Researcher: A tryptophan sits among helices at this site on the C-terminal domain-containing TetR tetracycline repressor protein from Streptomyces, and a 94-residue minibinder is set against it.

The target sequence: MDTKDDLLELALDRAFGELVLPGEGAGEDWRDRLRMLAKEYRAVLVRHPWVSPLAGTFLNIGPHSLDFSLAVQRVIRGTGLPAHGQTGVIAAVFQFVYGFGTIEGHFIQRCASAGMTQDEYFRHAMSAVSETPELGELVQQSADLMEARGGDTVEEMRERDFTYALETLIAGIEVMVDRG

The starting binder: GEEEILEVIIEVLDNDEFDAVELQALLFLAEERKDEFPDEVKKVIDRFIEAVPEFLEENGVSEEEIEEEKKFAKELLDDDELREALDALRKILS

In silico complex, binder last:
Amino acid sequence: MDTKDDLLELALDRAFGELVLPGEGAGEDWRDRLRMLAKEYRAVLVRHPWVSPLAGTFLNIGPHSLDFSLAVQRVIRGTGLPAHGQTGVIAAVFQFVYGFGTIEGHFIQRCASAGMTQDEYFRHAMSAVSETPELGELVQQSADLMEARGGDTVEEMRERDFTYALETLIAGIEVMVDRG
Amino acid sequence: GEEEILEVIIEVLDNDEFDAVELQALLFLAEERKDEFPDEVKKVIDRFIEAVPEFLEENGVSEEEIEEEKKFAKELLDDDELREALDALRKILS
Repeated sequence: MDTKDDLLELALDRAFGELVLPGEGAGEDWRDRLRMLAKEYRAVLVRHPWVSPLAGTFLNIGPHSLDFSLAVQRVIRGTGLPAHGQTGVIAAVFQFVYGFGTIEGHFIQRCASAGMTQDEYFRHAMSAVSETPELGELVQQSADLMEARGGDTVEEMRERDFTYALETLIAGIEVMVDRG
Repeated sequence: GEEEILEVIIEVLDNDEFDAVELQALLFLAEERKDEFPDEVKKVIDRFIEAVPEFLEENGVSEEEIEEEKKFAKELLDDDELREALDALRKILS
């Protein structure tokens, strides 16, 4: 038995224990339950950037991981989707959230490692691209130009993108339910 | 147990191919269970938790300072009396 792997699997499941799962109470719309699950999963991936690489390594069969999986299944059953469409929709939503939260969490970690805010790190990265003449001519924006336009912070842009993408997926589920 | 978490943390820190993902996961467990450790071990856990962000920084803490923290933690955990107590406990539990 590999003691390290056992502890890593335990750490992973304890992190899933932080998720606040929607209750089974009557009256809550499946859309709101799905939003809650998606936001909670994103949050744990961001809060603990070490989770995403471990989630790909282990089977994720601890009690908290199973509670999460069951909550997801209950919500998707409540949509009205035909049974043969449910697993694909689960994949569409939660693989999107996994990728989004993984990229977000690792970016935040890189910023912290560099001693920079997210906005500072983003401007630094854009400055490096501008110093490459071939890329600089193709990219017409710089960190300074984005600030001069009164653009959103990195966090605001990310939140807007997450919300729009999730609402796009929810609307797609509604269309698939209507098609029967 | 609590001793296994600390032993594995030291093993990860001593690995030439140090894995920051593994270290962060193990420190998450250690902090969650911190009250289960003796006071001297709690202090070591606290120092690791404080040092990990700086240890991972490219521009924050020098490699020399990081190595000093690792050496201190290793010397504390390699204390002969603590090591003998851990060994005795392992014999009882095996």

How does the binder sit?

Modeller: Its second helix lies along target W50, L7 and R14, with the first helix alongside. All structures here are modelled, so every binding effect is a prediction rather than a measurement.

Researcher: Should I expect the binder replacements E11->R and F28->Y to boost binding?

Modeller: No, expect a decline. Binder F28 nestles among target A11, R14, A15, E18, H48 and W50. Tyrosine adds hydrogen bonds to E18 and the R14 backbone but loses A11, while binder E32 stops packing against R14. The new arginine only grazes target K4. Neither replacement can be blamed alone, and neither stays.

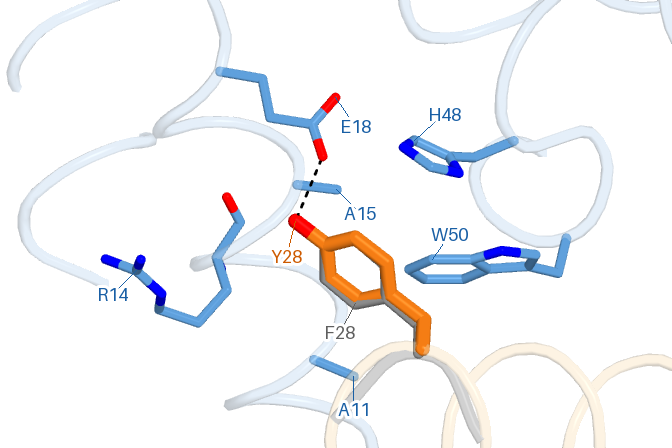
F28->Y, with the old side chain gray, the new one orange, and target A11, R14, A15, E18, H48 and W50 blue. In every panel, a dashed line is a polar contact in that particular model; some don't hold up in repeat predictions, and the text doesn't count them.

Researcher: Do V8->A, I10->K, V52->I and E57->R compromise binding relative to the current lead?

Modeller: Yes, they are predicted to. Alanine keeps target L7 but loses K4, and R57 gains target S113; binder positions 10 and 52 make no steady contact. Other contacts come and go, obscuring the cause. The starting design remains the lead.

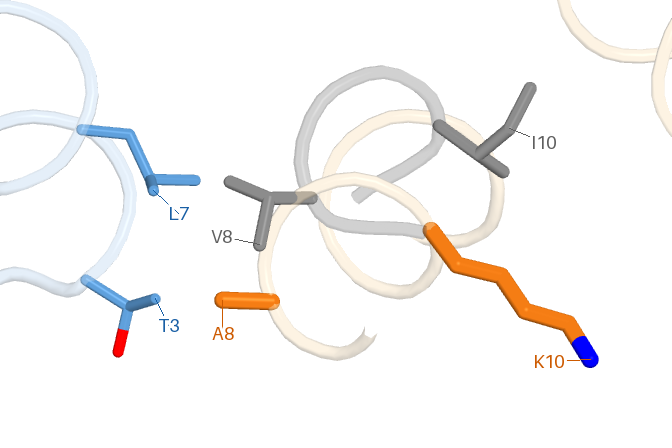
V8->A and I10->K near target T3 and L7, with the old binder overlaid on the new pose.

Researcher: What's the binding outcome of E22->R with Q24->M?

Modeller: A large predicted reduction, with no reliable placement of the binder. Its E22 forms a salt bridge with target K4, and its Q24 hydrogen-bonds to target Q109. Arginine would probably repel the lysine, and methionine cannot replace that hydrogen bond.

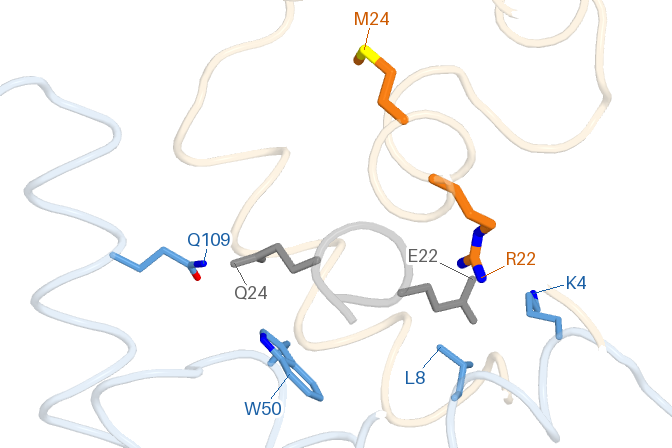
E22->R and Q24->M overlaid on the earlier pose, beside target K4, L8, W50 and Q109.

Researcher: I'd welcome your opinion on whether F28->L with E57->D pushes affinity up or down.

Modeller: Far down, in the prediction, and the pose becomes uncertain. Binder E57 only brushes target S113, so I suspect position 28, where leucine lacks the broad ring that reaches from target A11 to W50.

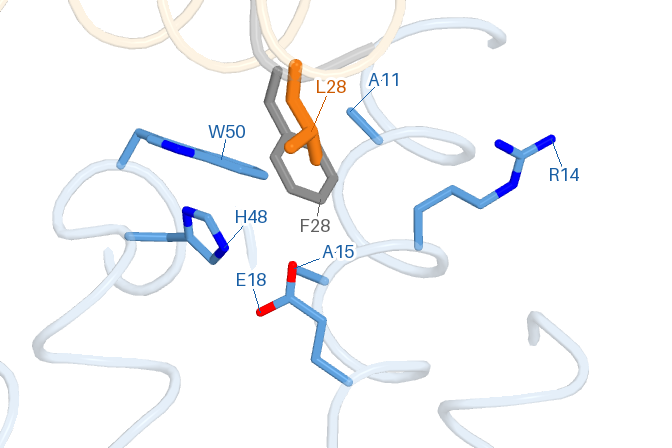
F28->L amid target A11, R14, A15, E18, H48 and W50.

Researcher: Should I expect L26->F with F28->Y to boost binding?

Modeller: No, a decline is likely. Binder F26 keeps target L7 and L8 and adds K4, which binder V8 loses. Tyrosine again gains its hydrogen bonds while losing target A11, so the extra bonds may not pay for the disturbed packing. The lead is unchanged.

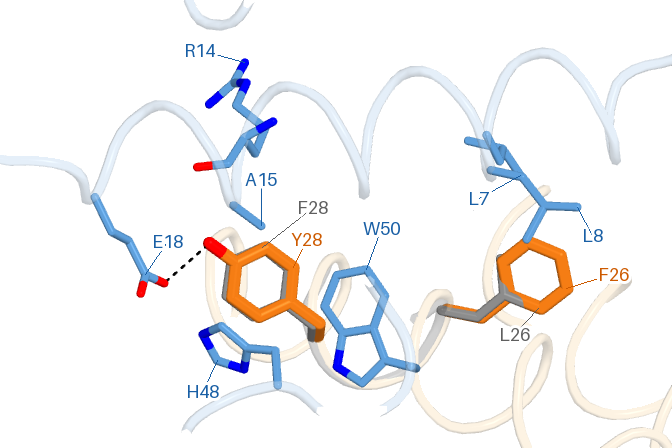
F28->Y and L26->F with target L7, L8, R14, E18 and W50.

Researcher: Do V21->W, F28->I, L56->Y and N59->F compromise binding?

Modeller: Yes, severely, by a prediction that finds no dependable pose. Binder V21 fits against target W50, P53 and L54, where tryptophan may be too bulky, and isoleucine removes the ring at 28. Binder positions 56 and 59 had little or no contact.

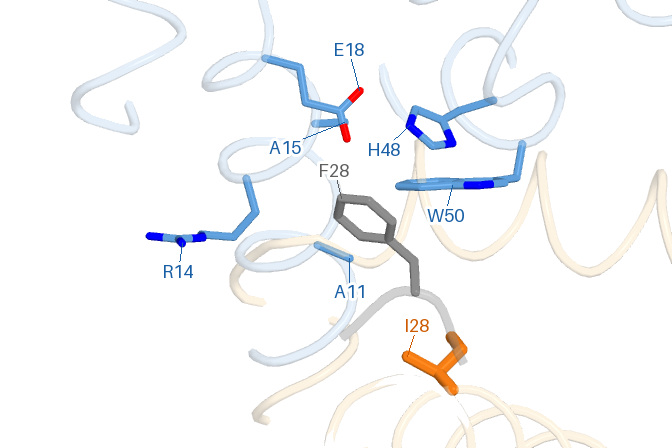
F28->I overlaid on the earlier pose, among target A11, R14, E18, H48 and W50.

Researcher: What's the outcome of E17->P with E32->L?

Modeller: A predicted improvement, and both enter the current lead. Binder L32 gives up the salt bridge with target R14 but still packs against it, plausibly along arginine's hydrocarbon stem. Proline makes no steady contact, though it might stiffen the binder's loop. Either could be responsible.

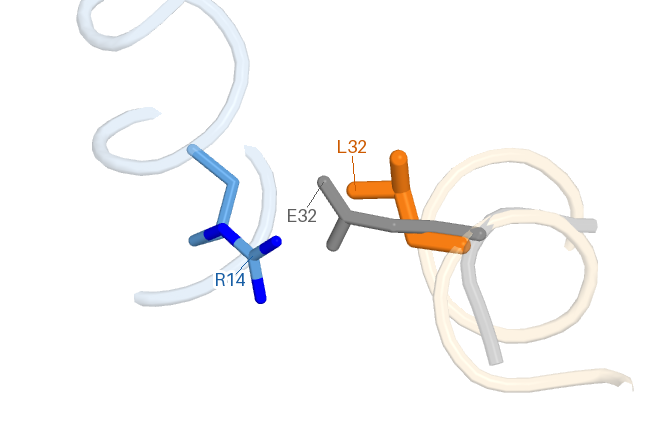
E32->L beside target R14.

Researcher: In your opinion, do L26->M, F28->Y, I45->A and K91->I push affinity up or down?

Modeller: Up, as modelled, and all four carry forward. The pose shifts, and binder Y28 now makes its hydrogen bonds while keeping target A11. Binder M26 retains L7 but not L8, and binder I5, I9 and V12 gain target L10, L7 and K4, respectively. A45 makes no steady contact, and I91 skims target S113. Tyrosine's value seems to depend on its surroundings.

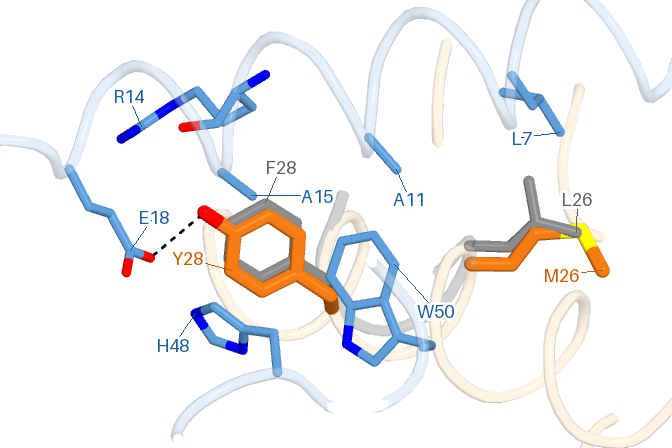
F28->Y and L26->M with target L7, A11, R14, E18 and W50.

Researcher: Should I expect a boost from F18->H with L93->F?

Modeller: No, expect a steep decline, so both are dropped. Binder position 18 loses its faint touch on target K4, and 93 has no steady contact either way. The binder shifts, parting its L32 from target R14 and its S94 from Q109. The local contacts don't explain that movement.

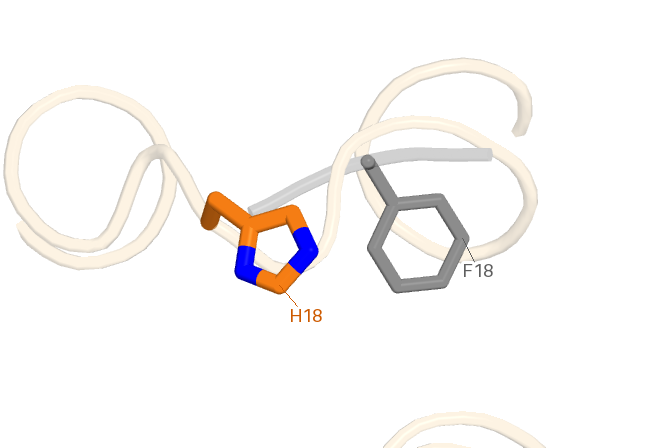
F18->H, with the old binder overlaid on the new pose and no target residue close enough to draw.

Researcher: Do V12->Y, V21->M, M26->F and L29->Y compromise binding against the current lead?

Modeller: Yes, heavily in the prediction, leaving no trustworthy pose. All four enlarge side chains already packed against the target: binder 12, 26 and 29 around L7, and 21 against W50. Crowding is plausible.

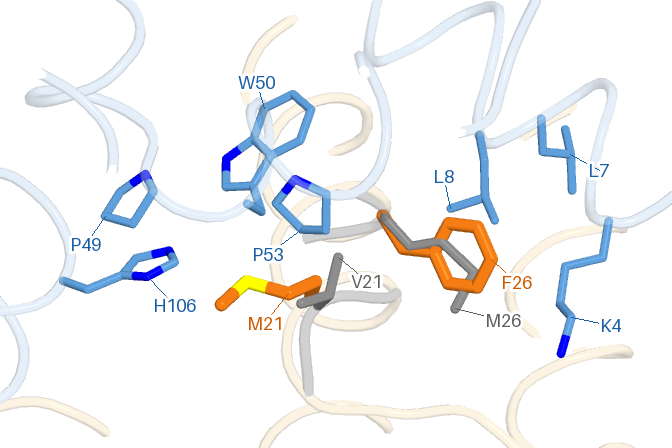
V21->M and M26->F near target K4, L7, L8, W50 and P53.

Researcher: What's the outcome of I5->F, D16->Y, V21->Y and Y28->L?

Modeller: A sharp computed reduction, without a credible pose. Leucine removes the ring and hydroxyl at binder 28. Meanwhile, rings arrive where binder I5 meets target M1 and L10, V21 meets W50, and D16 grazes K4. Their effects can't be separated.

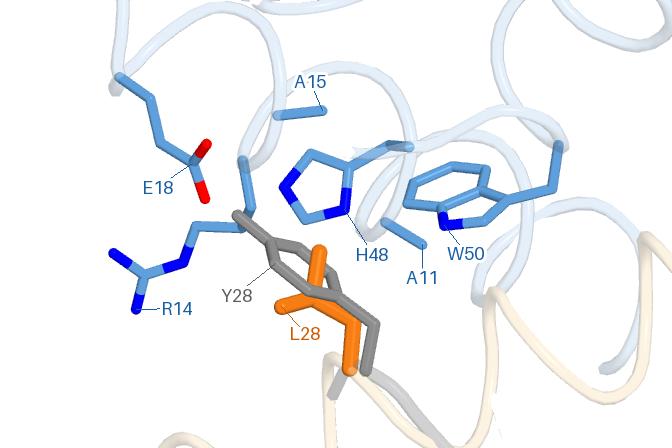
Y28->L among target A11, R14, A15, E18, H48 and W50.

Researcher: Would you say V21->L with E22->L pushes affinity up or down?

Modeller: Well down, by prediction, with the placement unresolved. Leucine at 22 cannot form the salt bridge to target K4, and even modest growth at 21 may crowd target W50 and P53.

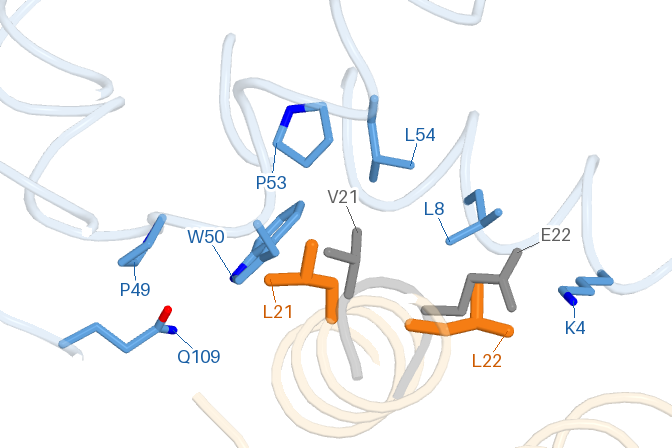
V21->L and E22->L near target K4, L8, W50, P53 and L54.

Researcher: Should I expect I5->F, F18->Y, E22->R and Q24->R to boost binding?

Modeller: No, a major decline is likely, and no convincing pose emerges. Arginine at 22 would again face target K4 with like charge, while the other displaces the glutamine bonded to target Q109. The new rings, near target L10 and K4, could also contribute.

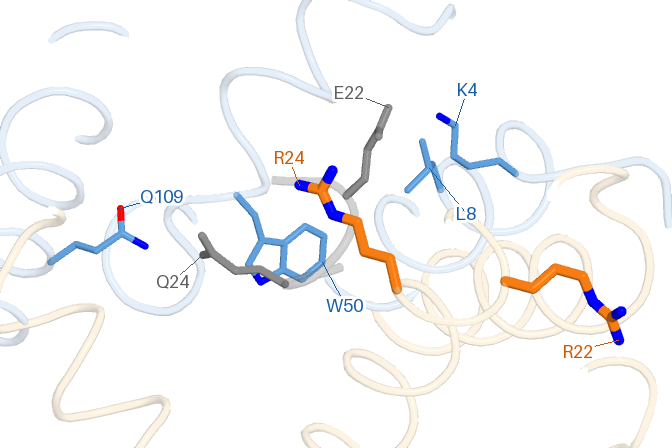
Q24->R and E22->R overlaid on the earlier pose, beside target K4, L8, W50 and Q109.

Researcher: Do E11->R, F18->M, E68->A and R83->Q compromise binding?

Modeller: No, they give a predicted improvement, and all join the current lead. Binder M18 packs against target K4, which phenylalanine only brushed, and binder M26 gains K4 and L8. Flexible methionine may follow the lysine's stem better. The other three make no steady contact, but could act indirectly.

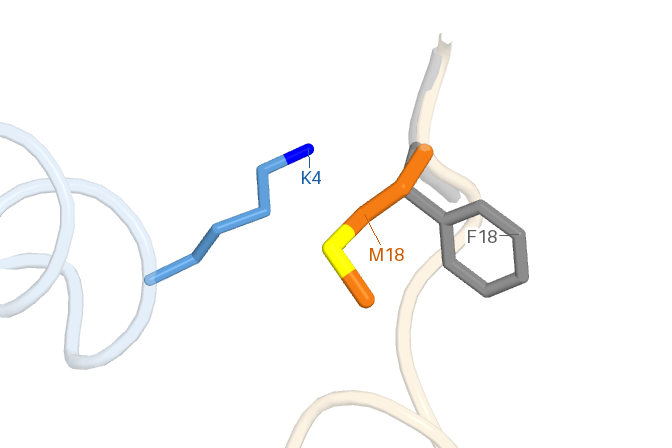
F18->M beside target K4.

Researcher: What's the binding outcome of L29->V with L32->D?

Modeller: A large expected reduction, with no settled pose. Valine may be too short to cover target L7, L10 and A11 as leucine does. Aspartate complements target R14 in charge but offers little surface for packing.

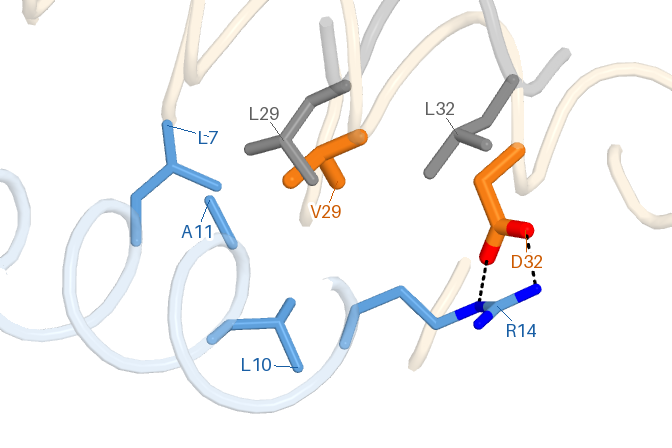
L29->V and L32->D with target L7, L10, A11 and R14.

Researcher: What's your opinion of M18->A, E22->W, M26->W and L32->Y: affinity up or down?

Modeller: Far down, as computed, so none stays. The tryptophans keep their predecessors' packing partners, and binder Y32 hydrogen-bonds to target R14. But target K4 loses the packing from 18, the backbone bond from P17 and the salt bridge from 22, although binder D16 supplies another. Binder Y28 also loses target A11. Bulk apparently doesn't substitute for fit.

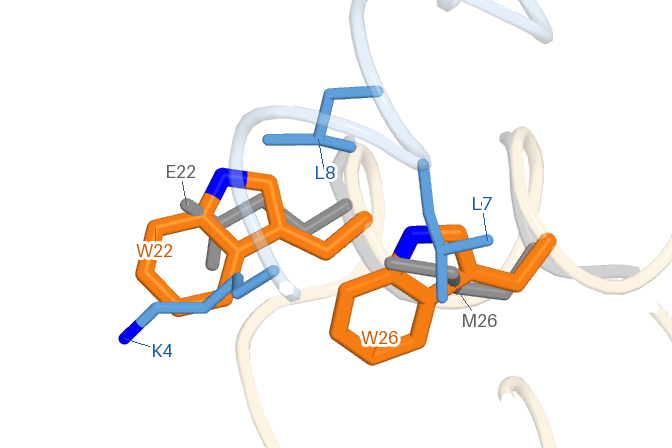
M26->W and E22->W against target K4, L7 and L8.

Researcher: Which design comes out best?

Modeller: The lead from round fourteen, predicted to bind far better than the start, with a confidently modelled interface. Its sequence is: GEEEILEVIIRVLDNDPMDAVELQAMLYLAELRKDEFPDEVKKVADRFIEAVPEFLEENGVSEEEIEAEKKFAKELLDDDELQEALDALRIILS

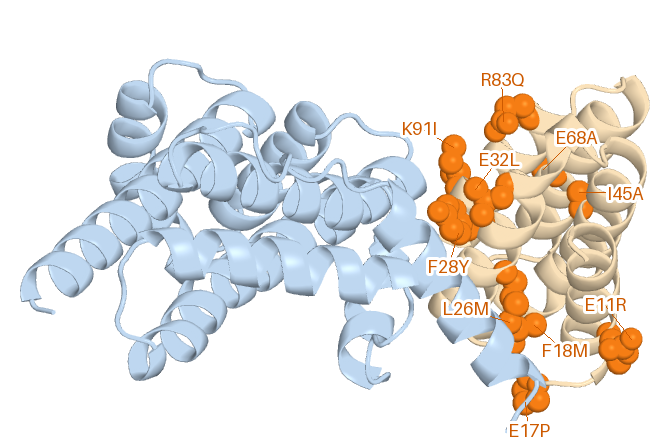
The whole final complex, with the target pale blue, the binder pale orange, and side chains that differ from the start as orange spheres.

Researcher: What does this target want from a binder?

Modeller: The predictions favor an aromatic ring at binder 28, with tyrosine suiting a pose that preserves contact with target A11. They favor compact valine at 21 and glutamine at 24 against target W50, and glutamate at 22 paired with target K4. Methionines at 18 and 26 and leucines at 29 and 32 provide nonpolar packing from target K4 to R14, supported by the first helix's isoleucines and valines.

They disfavor enlarging 21, removing the ring at 28, losing the acid at 22, and shortening 29 and 32 together. Every round combines replacements, so these preferences remain inferences.